# Single-residue changes to a nanobody against an Mrr-like N-terminal domain

The target is the restriction system protein Mrr-like N-terminal domain-containing protein from Lactobacillaceae.

Target sequence: MSGFAKMTTYKKEEFLEKEILNYLQKIHQPATRTQIAEYLVKNTDSIPNDSLKYVTSKKTGREYVPFMNRLSFAITSLRKAQLIDHPKRGTTVLTKLGQDINPDNEKYIHKLVMKGWAKL

Starting nanobody, with residues numbered sequentially along the chain: QVKLEESGGGSVQAGGSLRLSCAASGHIGSRIAMGWFRQVPGKEREGVARILPRFSYTWYADSVRDRFTISQDNAKNTVYLQMNSLKLEDTAIYYCTLLSMRFDGPLIEEEVWGQGTQVTVSS

Here is the predicted structure of the unmutated complex.
Amino acid sequence: MSGFAKMTTYKKEEFLEKEILNYLQKIHQPATRTQIAEYLVKNTDSIPNDSLKYVTSKKTGREYVPFMNRLSFAITSLRKAQLIDHPKRGTTVLTKLGQDINPDNEKYIHKLVMKGWAKL
Amino acid sequence: QVKLEESGGGSVQAGGSLRLSCAASGHIGSRIAMGWFRQVPGKEREGVARILPRFSYTWYADSVRDRFTISQDNAKNTVYLQMNSLKLEDTAIYYCTLLSMRFDGPLIEEEVWGQGTQVTVSS
Repeated sequence: MSGFAKMTTYKKEEFLEKEILNYLQKIHQPATRTQIAEYLVKNTDSIPNDSLKYVTSKKTGREYVPFMNRLSFAITSLRKAQLIDHPKRGTTVLTKLGQDINPDNEKYIHKLVMKGWAKL
Repeated sequence: QVKLEESGGGSVQAGGSLRLSCAASGHIGSRIAMGWFRQVPGKEREGVARILPRFSYTWYADSVRDRFTISQDNAKNTVYLQMNSLKLEDTAIYYCTLLSMRFDGPLIEEEVWGQGTQVTVSS
């Protein structure tokens, strides 16, 4: 089982938050959720190359892509942290803070995400 | 699709203790935050305590800090509020809340509220 697949849900989200920022900082342009997912699966050794295959939910009977669920949570957390924004539905851009942040500063990103979710 | 069941409310003398429980069921998804609000009739609801499991973060209103403790049992999707050294001013309807993200086709971010449980503190 690959390194990403062995991670807990929270570790997967933290890992993806970092990798999404790395990608968006690299391309300097808007990206869709699908573009982000395809890039990360293709270019990240710890993510299995078949991560975009559909599976059937035992709870609901629906087909879904588990990686896309994790990715969507990570994207939402980055928006709560004000590191990204959605100027159009389905499109992700870096904010000024997102452009400037060091993606390797995991403690700082963790703090921003926590503060974004903690707002009452 | 998500339901919150509160229990543990009731009447107690000042200085006493109560423990509230709130169990989430249904299509819970990812529990981003769980917590407790309270409302005295005729007043606005106020936050009491909140827990964010991913971050090991707990928050408490100043009025209950050091007297109330929020905790959780992830296996049971349940959050608890241990209320110690209860005061007359703690009398209120206590509501459990859940902030979740789940998939139902699209990603849904939803804040769910319980129906409330009465806590009455008497002298």

The structures and the outcomes below are all computed; no experiment has yet tested any of them.

## 1. R54K

The first change, R54K, replaces an arginine in CDR2 of the binder with lysine. The modelled interface deteriorates, so the parent sequence stays as it was. Arg54 packs against the target's Tyr10, forms salt bridges with the helical residues Glu13 and Glu17, and hydrogen-bonds to Ser77. Lys54 keeps only the Tyr10 contact. A likely reason is that lysine, though also positive, has a smaller charged group with fewer ways to hydrogen-bond.

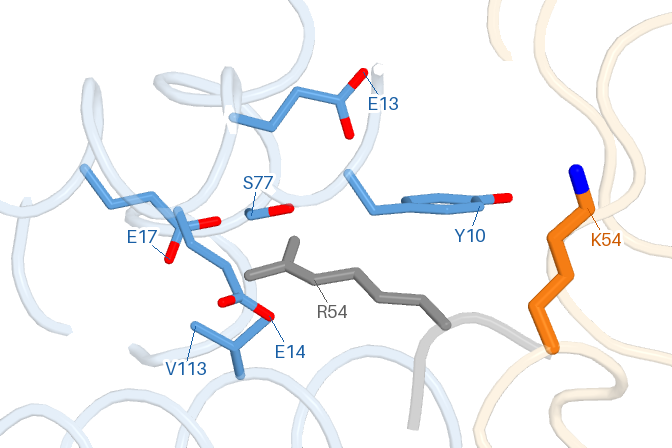
Close-up of R54K, with the old side chain in gray, the new one in orange, and target residues Tyr10, Glu13, Glu14, Glu17, Ser77 and Val113 in blue. These views use one predicted model apiece and draw its polar contacts as dashes; only those that persist from model to model count as bonds in the text.

## 2. G105D

In CDR3, G105D puts an acidic side chain where the binder has glycine. The variant is predicted to bind worse than the parent sequence, and the change is not kept. Neither Gly105 nor Asp105 makes a steady contact with the target, so the contacts do not explain the result. One possibility is that the loop relies on the flexibility that only glycine provides.

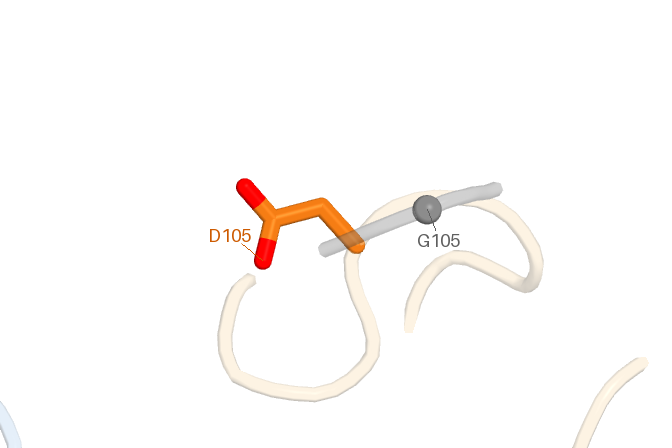
Close-up of G105D, with the old binder laid onto the new pose and no target residue close enough to be drawn.

## 3. F103D

F103D swaps a CDR3 phenylalanine for aspartate. This variant is predicted to bind more weakly, and the parent sequence is unchanged. Phe103 packs against the target's Asn69, Ser72 and Phe73, all on a helix. Asp103 gives up that packing for a salt bridge with target Arg70. Nearby, binder Asp104 also loses its salt bridge with target Arg62. The new charge pair probably does not repay the loss of a large aromatic surface beside Phe73.

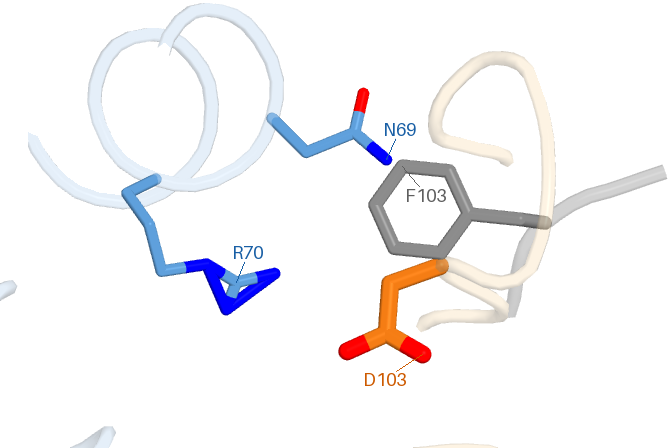
Close-up of F103D, with the old binder laid onto the new pose and target residues Asn69 and Arg70 drawn.

## 4. Y57R

This trial turns to Tyr57 in CDR2, which Y57R converts to arginine. The modelled interface deteriorates, and the parent sequence keeps its tyrosine. Both side chains pack against the target's Met114, but with arginine in place three contacts elsewhere disappear: binder Arg50 and Trp59 each lose target Leu120, and binder Leu99 loses target Trp117. Arginine may serve less well here because it lacks tyrosine's aromatic ring.

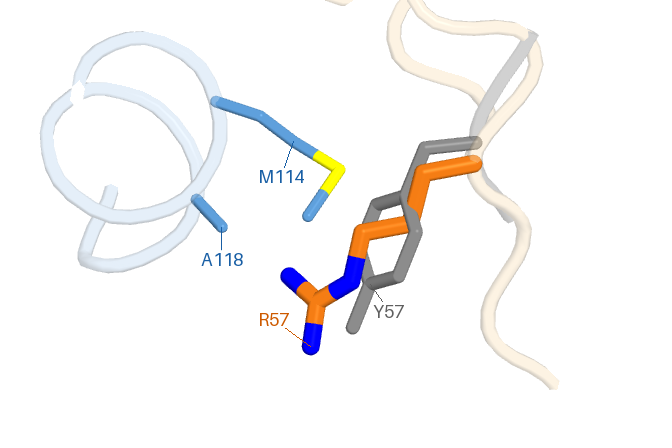
Close-up of Y57R, with target residues Met114 and Ala118 drawn.

## 5. R54S

Position 54 is changed again, this time to a short, neutral side chain, by R54S. The variant is predicted to bind more weakly than the parent sequence, which still carries Arg54. Ser54 packs against target Tyr10 and hydrogen-bonds to it, but the salt bridges with Glu13 and Glu17 and the hydrogen bond to Ser77 are gone. Binder Phe55 also loses target Val113 and Trp117, while picking up Tyr10. Serine has no charge to offer the target's glutamates, which probably accounts for much of the loss.

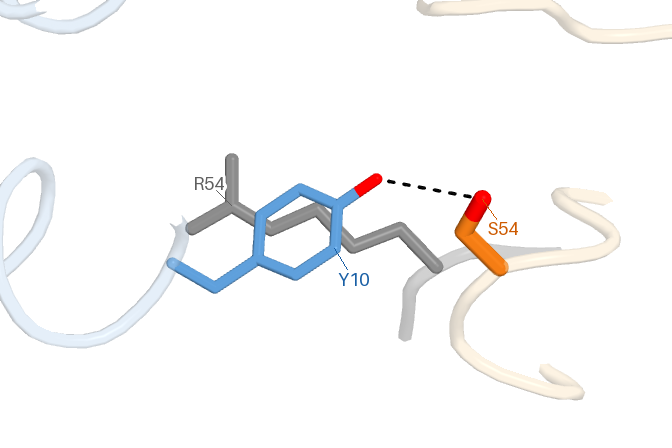
Close-up of R54S, with the old binder laid onto the new pose and target residue Tyr10 drawn.

## 6. L52F

L52F enlarges a CDR2 leucine to phenylalanine. The modelled interface improves, and Phe52 becomes part of the parent sequence. Leu52 packs against the target's Trp117 and Ala118; in this model Phe52 retains only Ala118. Around it, binder Tyr57 gains target Leu120, while binder Arg50 and Trp59 lose it. The count of contacts does not account for the gain, though a larger aromatic side chain plausibly suits this hydrophobic end of the target.

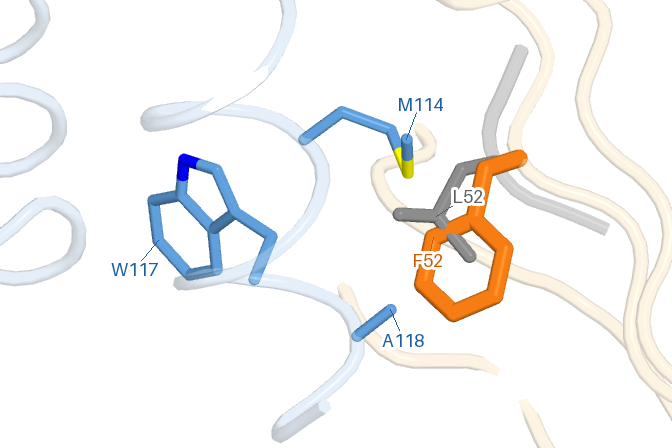
Close-up of L52F, with target residues Met114, Trp117 and Ala118 drawn.

## 7. D104Y

In CDR3, D104Y exchanges an acidic residue for an aromatic one. Predicted binding is about the same as for the parent sequence, so Asp104 is retained. The aspartate forms a salt bridge with target Arg62, whereas Tyr104 makes only slight contact with that residue. The charge pair therefore seems to contribute little to the predicted binding, or the tyrosine makes up for it in a way the contacts do not show.

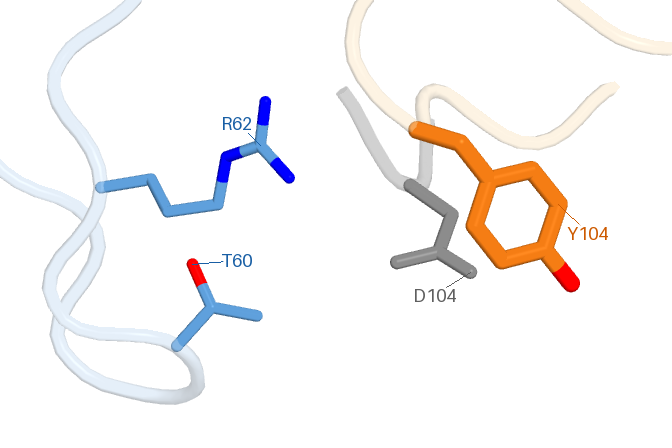
Close-up of D104Y, with target residues Thr60 and Arg62 drawn.

## 8. S30R

S30R gives CDR1 a long, positively charged side chain in place of a small polar one. The variant is predicted to bind more tightly, and Arg30 joins Phe52 in the parent sequence. Ser30 packs only against target Phe73. Arg30 keeps that contact, adds packing against Tyr10 and forms a salt bridge with Glu13, despite lying close to the like charge of target Arg70. Binder Asp104 loses its salt bridge with target Arg62. The added reach and the attraction to Glu13 probably outweigh the repulsion.

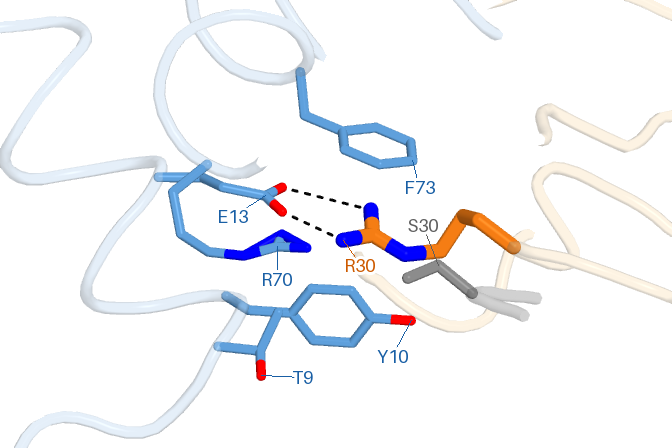
Close-up of S30R, with target residues Thr9, Tyr10, Glu13, Arg70 and Phe73 drawn.

## 9. R54K

The lysine change at position 54 is tried once more, now alongside Phe52 and Arg30. It is predicted to bind far worse, and Arg54 stays. In this parent sequence Arg54 packs against target Tyr10, pairs with Glu17 and hydrogen-bonds to Ser77. Lys54 still touches Tyr10, adds Glu14, and forms salt bridges with both Glu13 and Glu17, but the Ser77 hydrogen bond is lost. The contacts alone do not explain so large a drop; arginine's broader charged group may simply suit this acidic surface better.

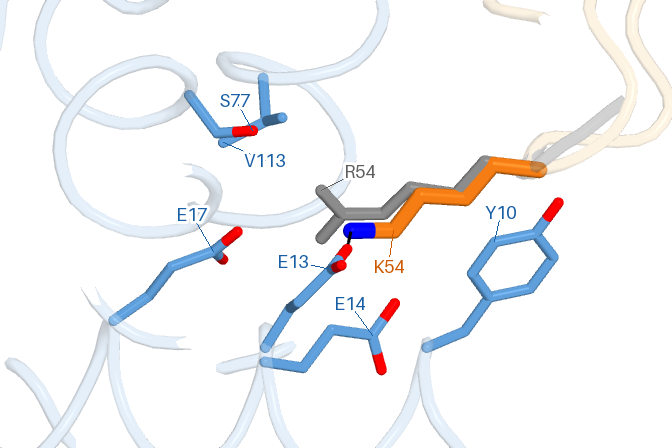
Close-up of R54K in the later parent sequence, with target residues Tyr10, Glu13, Glu14, Glu17, Ser77 and Val113 drawn.

## 10. M101F

M101F replaces a flexible CDR3 methionine with a rigid aromatic ring. The modelled interface deteriorates strongly, and the parent sequence keeps Met101. The methionine packs against the target's Phe73, Thr76 and Trp117; Phe101 holds on to Phe73 and Trp117 but not Thr76. One lost contact seems too little to explain the size of the effect. The stiffer side chain may fit poorly between the two target aromatics.

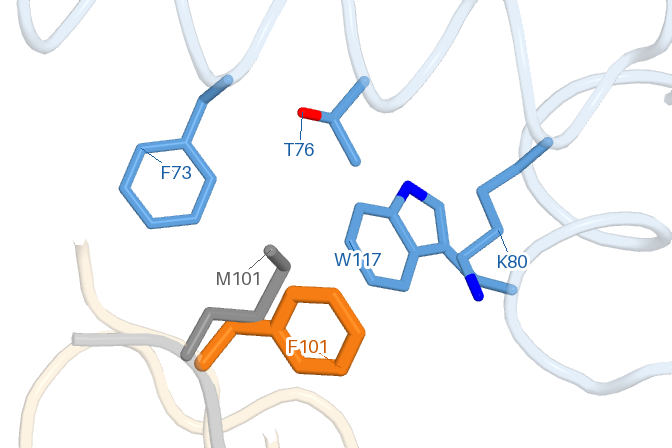
Close-up of M101F, with target residues Phe73, Thr76, Lys80 and Trp117 drawn.

## 11. F55Y

F55Y adds a single hydroxyl group to a CDR2 phenylalanine. Even so, the variant is predicted to bind far worse than the parent sequence, and Phe55 remains. Phe55 packs against the target's His110, Val113, Met114 and Trp117, and Tyr55 keeps only His110 and Met114. Neighbouring Arg54 also shifts its salt bridge from target Glu17 to Glu14 and loses its hydrogen bond to Ser77. A polar hydroxyl is probably unwelcome in such a largely hydrophobic site.

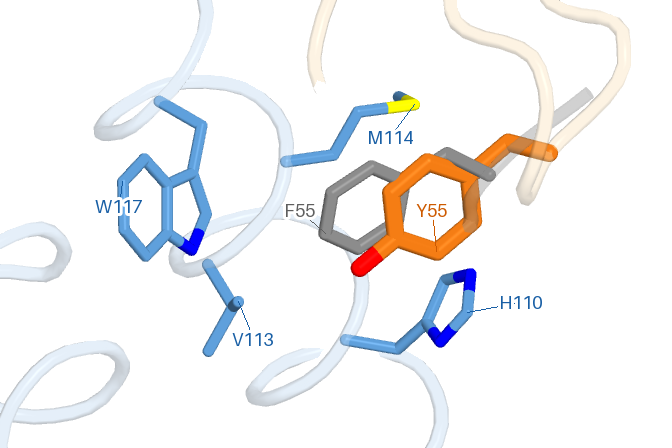
Close-up of F55Y, with target residues His110, Val113, Met114 and Trp117 drawn.

## 12. Y57I

At position 57, Y57I substitutes a branched aliphatic side chain for tyrosine. The modelled interface is much worse, and the change is dropped. Ile57 packs against target Met114 just as Tyr57 does, and no other contact is seen to change, so the contact pattern leaves the result unexplained. As with arginine at this position, what goes missing is the aromatic ring, and that may be what matters.

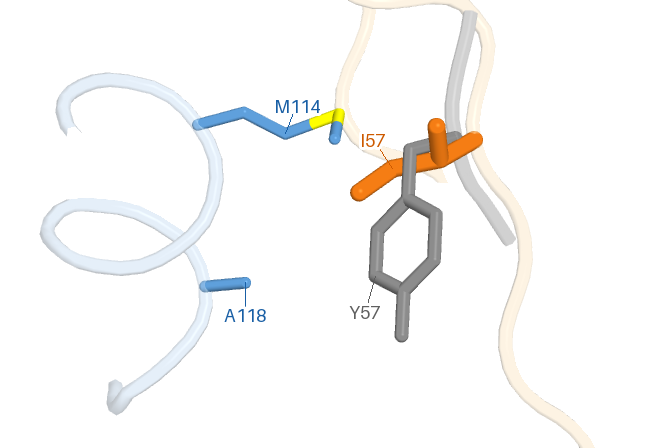
Close-up of Y57I, with target residues Met114 and Ala118 drawn.

## 13. L107Q

L107Q trades a greasy CDR3 leucine for a polar glutamine. The variant is predicted to bind better, and Gln107 enters the parent sequence with Phe52 and Arg30. Leu107 packs against the target's Ser72 and Phe73. Gln107 keeps Ser72, gives up Phe73 and hydrogen-bonds to Thr76. Binder Ile32 now packs against Phe73, while Met101 loses Thr76 and Trp117, and Arg54 loses its hydrogen bond to Ser77. Glutamine's polarity probably suits the serine and threonine beside it.

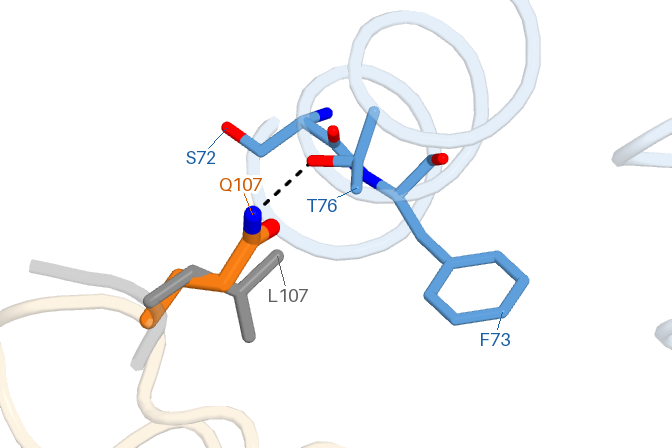
Close-up of L107Q, with target residues Ser72, Phe73 and Thr76 drawn.

## 14. P53H

P53H replaces a CDR2 proline with histidine. The result is predicted to bind far more weakly than the parent sequence, so Pro53 stays. Both residues make only marginal contact with target Tyr10. Elsewhere, binder Met101 gains target Thr76 and Trp117, and binder Tyr57 loses target Leu120. These shifts do not clearly explain the drop; losing proline's rigidity may disturb the loop that carries Phe52, Arg54 and Phe55.

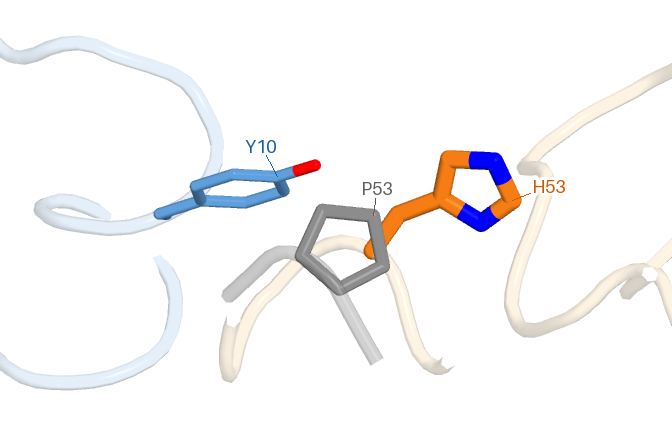
Close-up of P53H, with target residue Tyr10 drawn.

## 15. F52Y

F52Y adds a hydroxyl group to the phenylalanine at position 52. Predicted binding is essentially unchanged, and the parent sequence keeps Phe52. Both aromatic side chains pack against the target's Trp117 and Ala118. The hydroxyl apparently neither helps nor harms here.

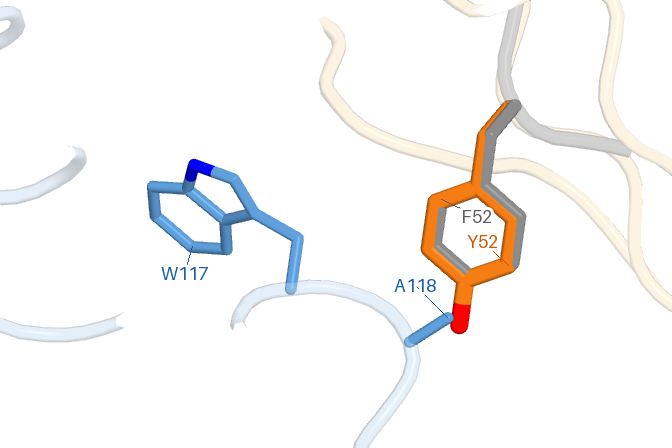
Close-up of F52Y, with target residues Trp117 and Ala118 drawn.

## Final design

The best design combines L52F, S30R and L107Q, and is predicted to bind far better than the starting nanobody.

Final nanobody sequence: QVKLEESGGGSVQAGGSLRLSCAASGHIGRRIAMGWFRQVPGKEREGVARIFPRFSYTWYADSVRDRFTISQDNAKNTVYLQMNSLKLEDTAIYYCTLLSMRFDGPQIEEEVWGQGTQVTVSS

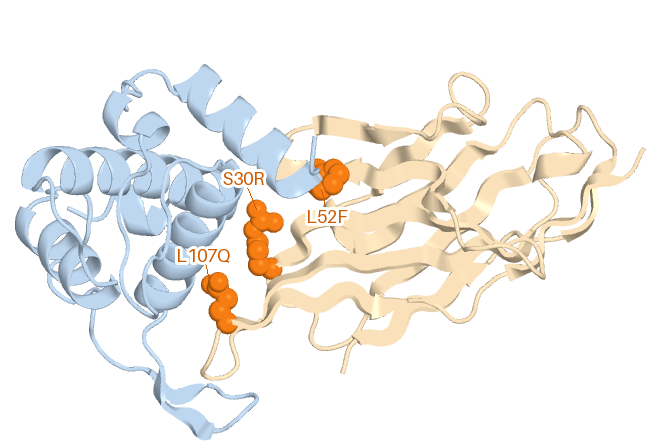
The whole final complex, with the target in pale blue, the binder in pale orange, and the side chains that differ from the start as orange spheres.

## What this target wants from a binder

The predictions favor a binder that matches two kinds of surface: an acidic helix and a hydrophobic patch.

Toward the acidic helix, around target Tyr10, Glu13 and Glu17, they favor arginine at positions 30 and 54. At position 54, lysine fares worse in both settings and serine fares worse too, so positive charge alone is not enough.

Toward the hydrophobic patch, around target Val113, Met114, Trp117 and Ala118, they favor aromatic side chains, with requirements that differ by position. Position 55 wants phenylalanine and does not tolerate an added hydroxyl. Position 52 gains from phenylalanine over leucine and accepts tyrosine equally well. Position 57 wants tyrosine over arginine or isoleucine.

Beside target Phe73, position 103 favors phenylalanine over aspartate, and position 101 favors methionine over phenylalanine. Glutamine is preferred to leucine at position 107, near Ser72 and Thr76.

Some positions seem to matter without much contact. Replacing Pro53 with histidine or Gly105 with aspartate is best avoided, perhaps because of loop shape, though the contacts do not establish this. Position 104 looks permissive, since tyrosine does as well as aspartate there. Each lesson covers only the side chains tried.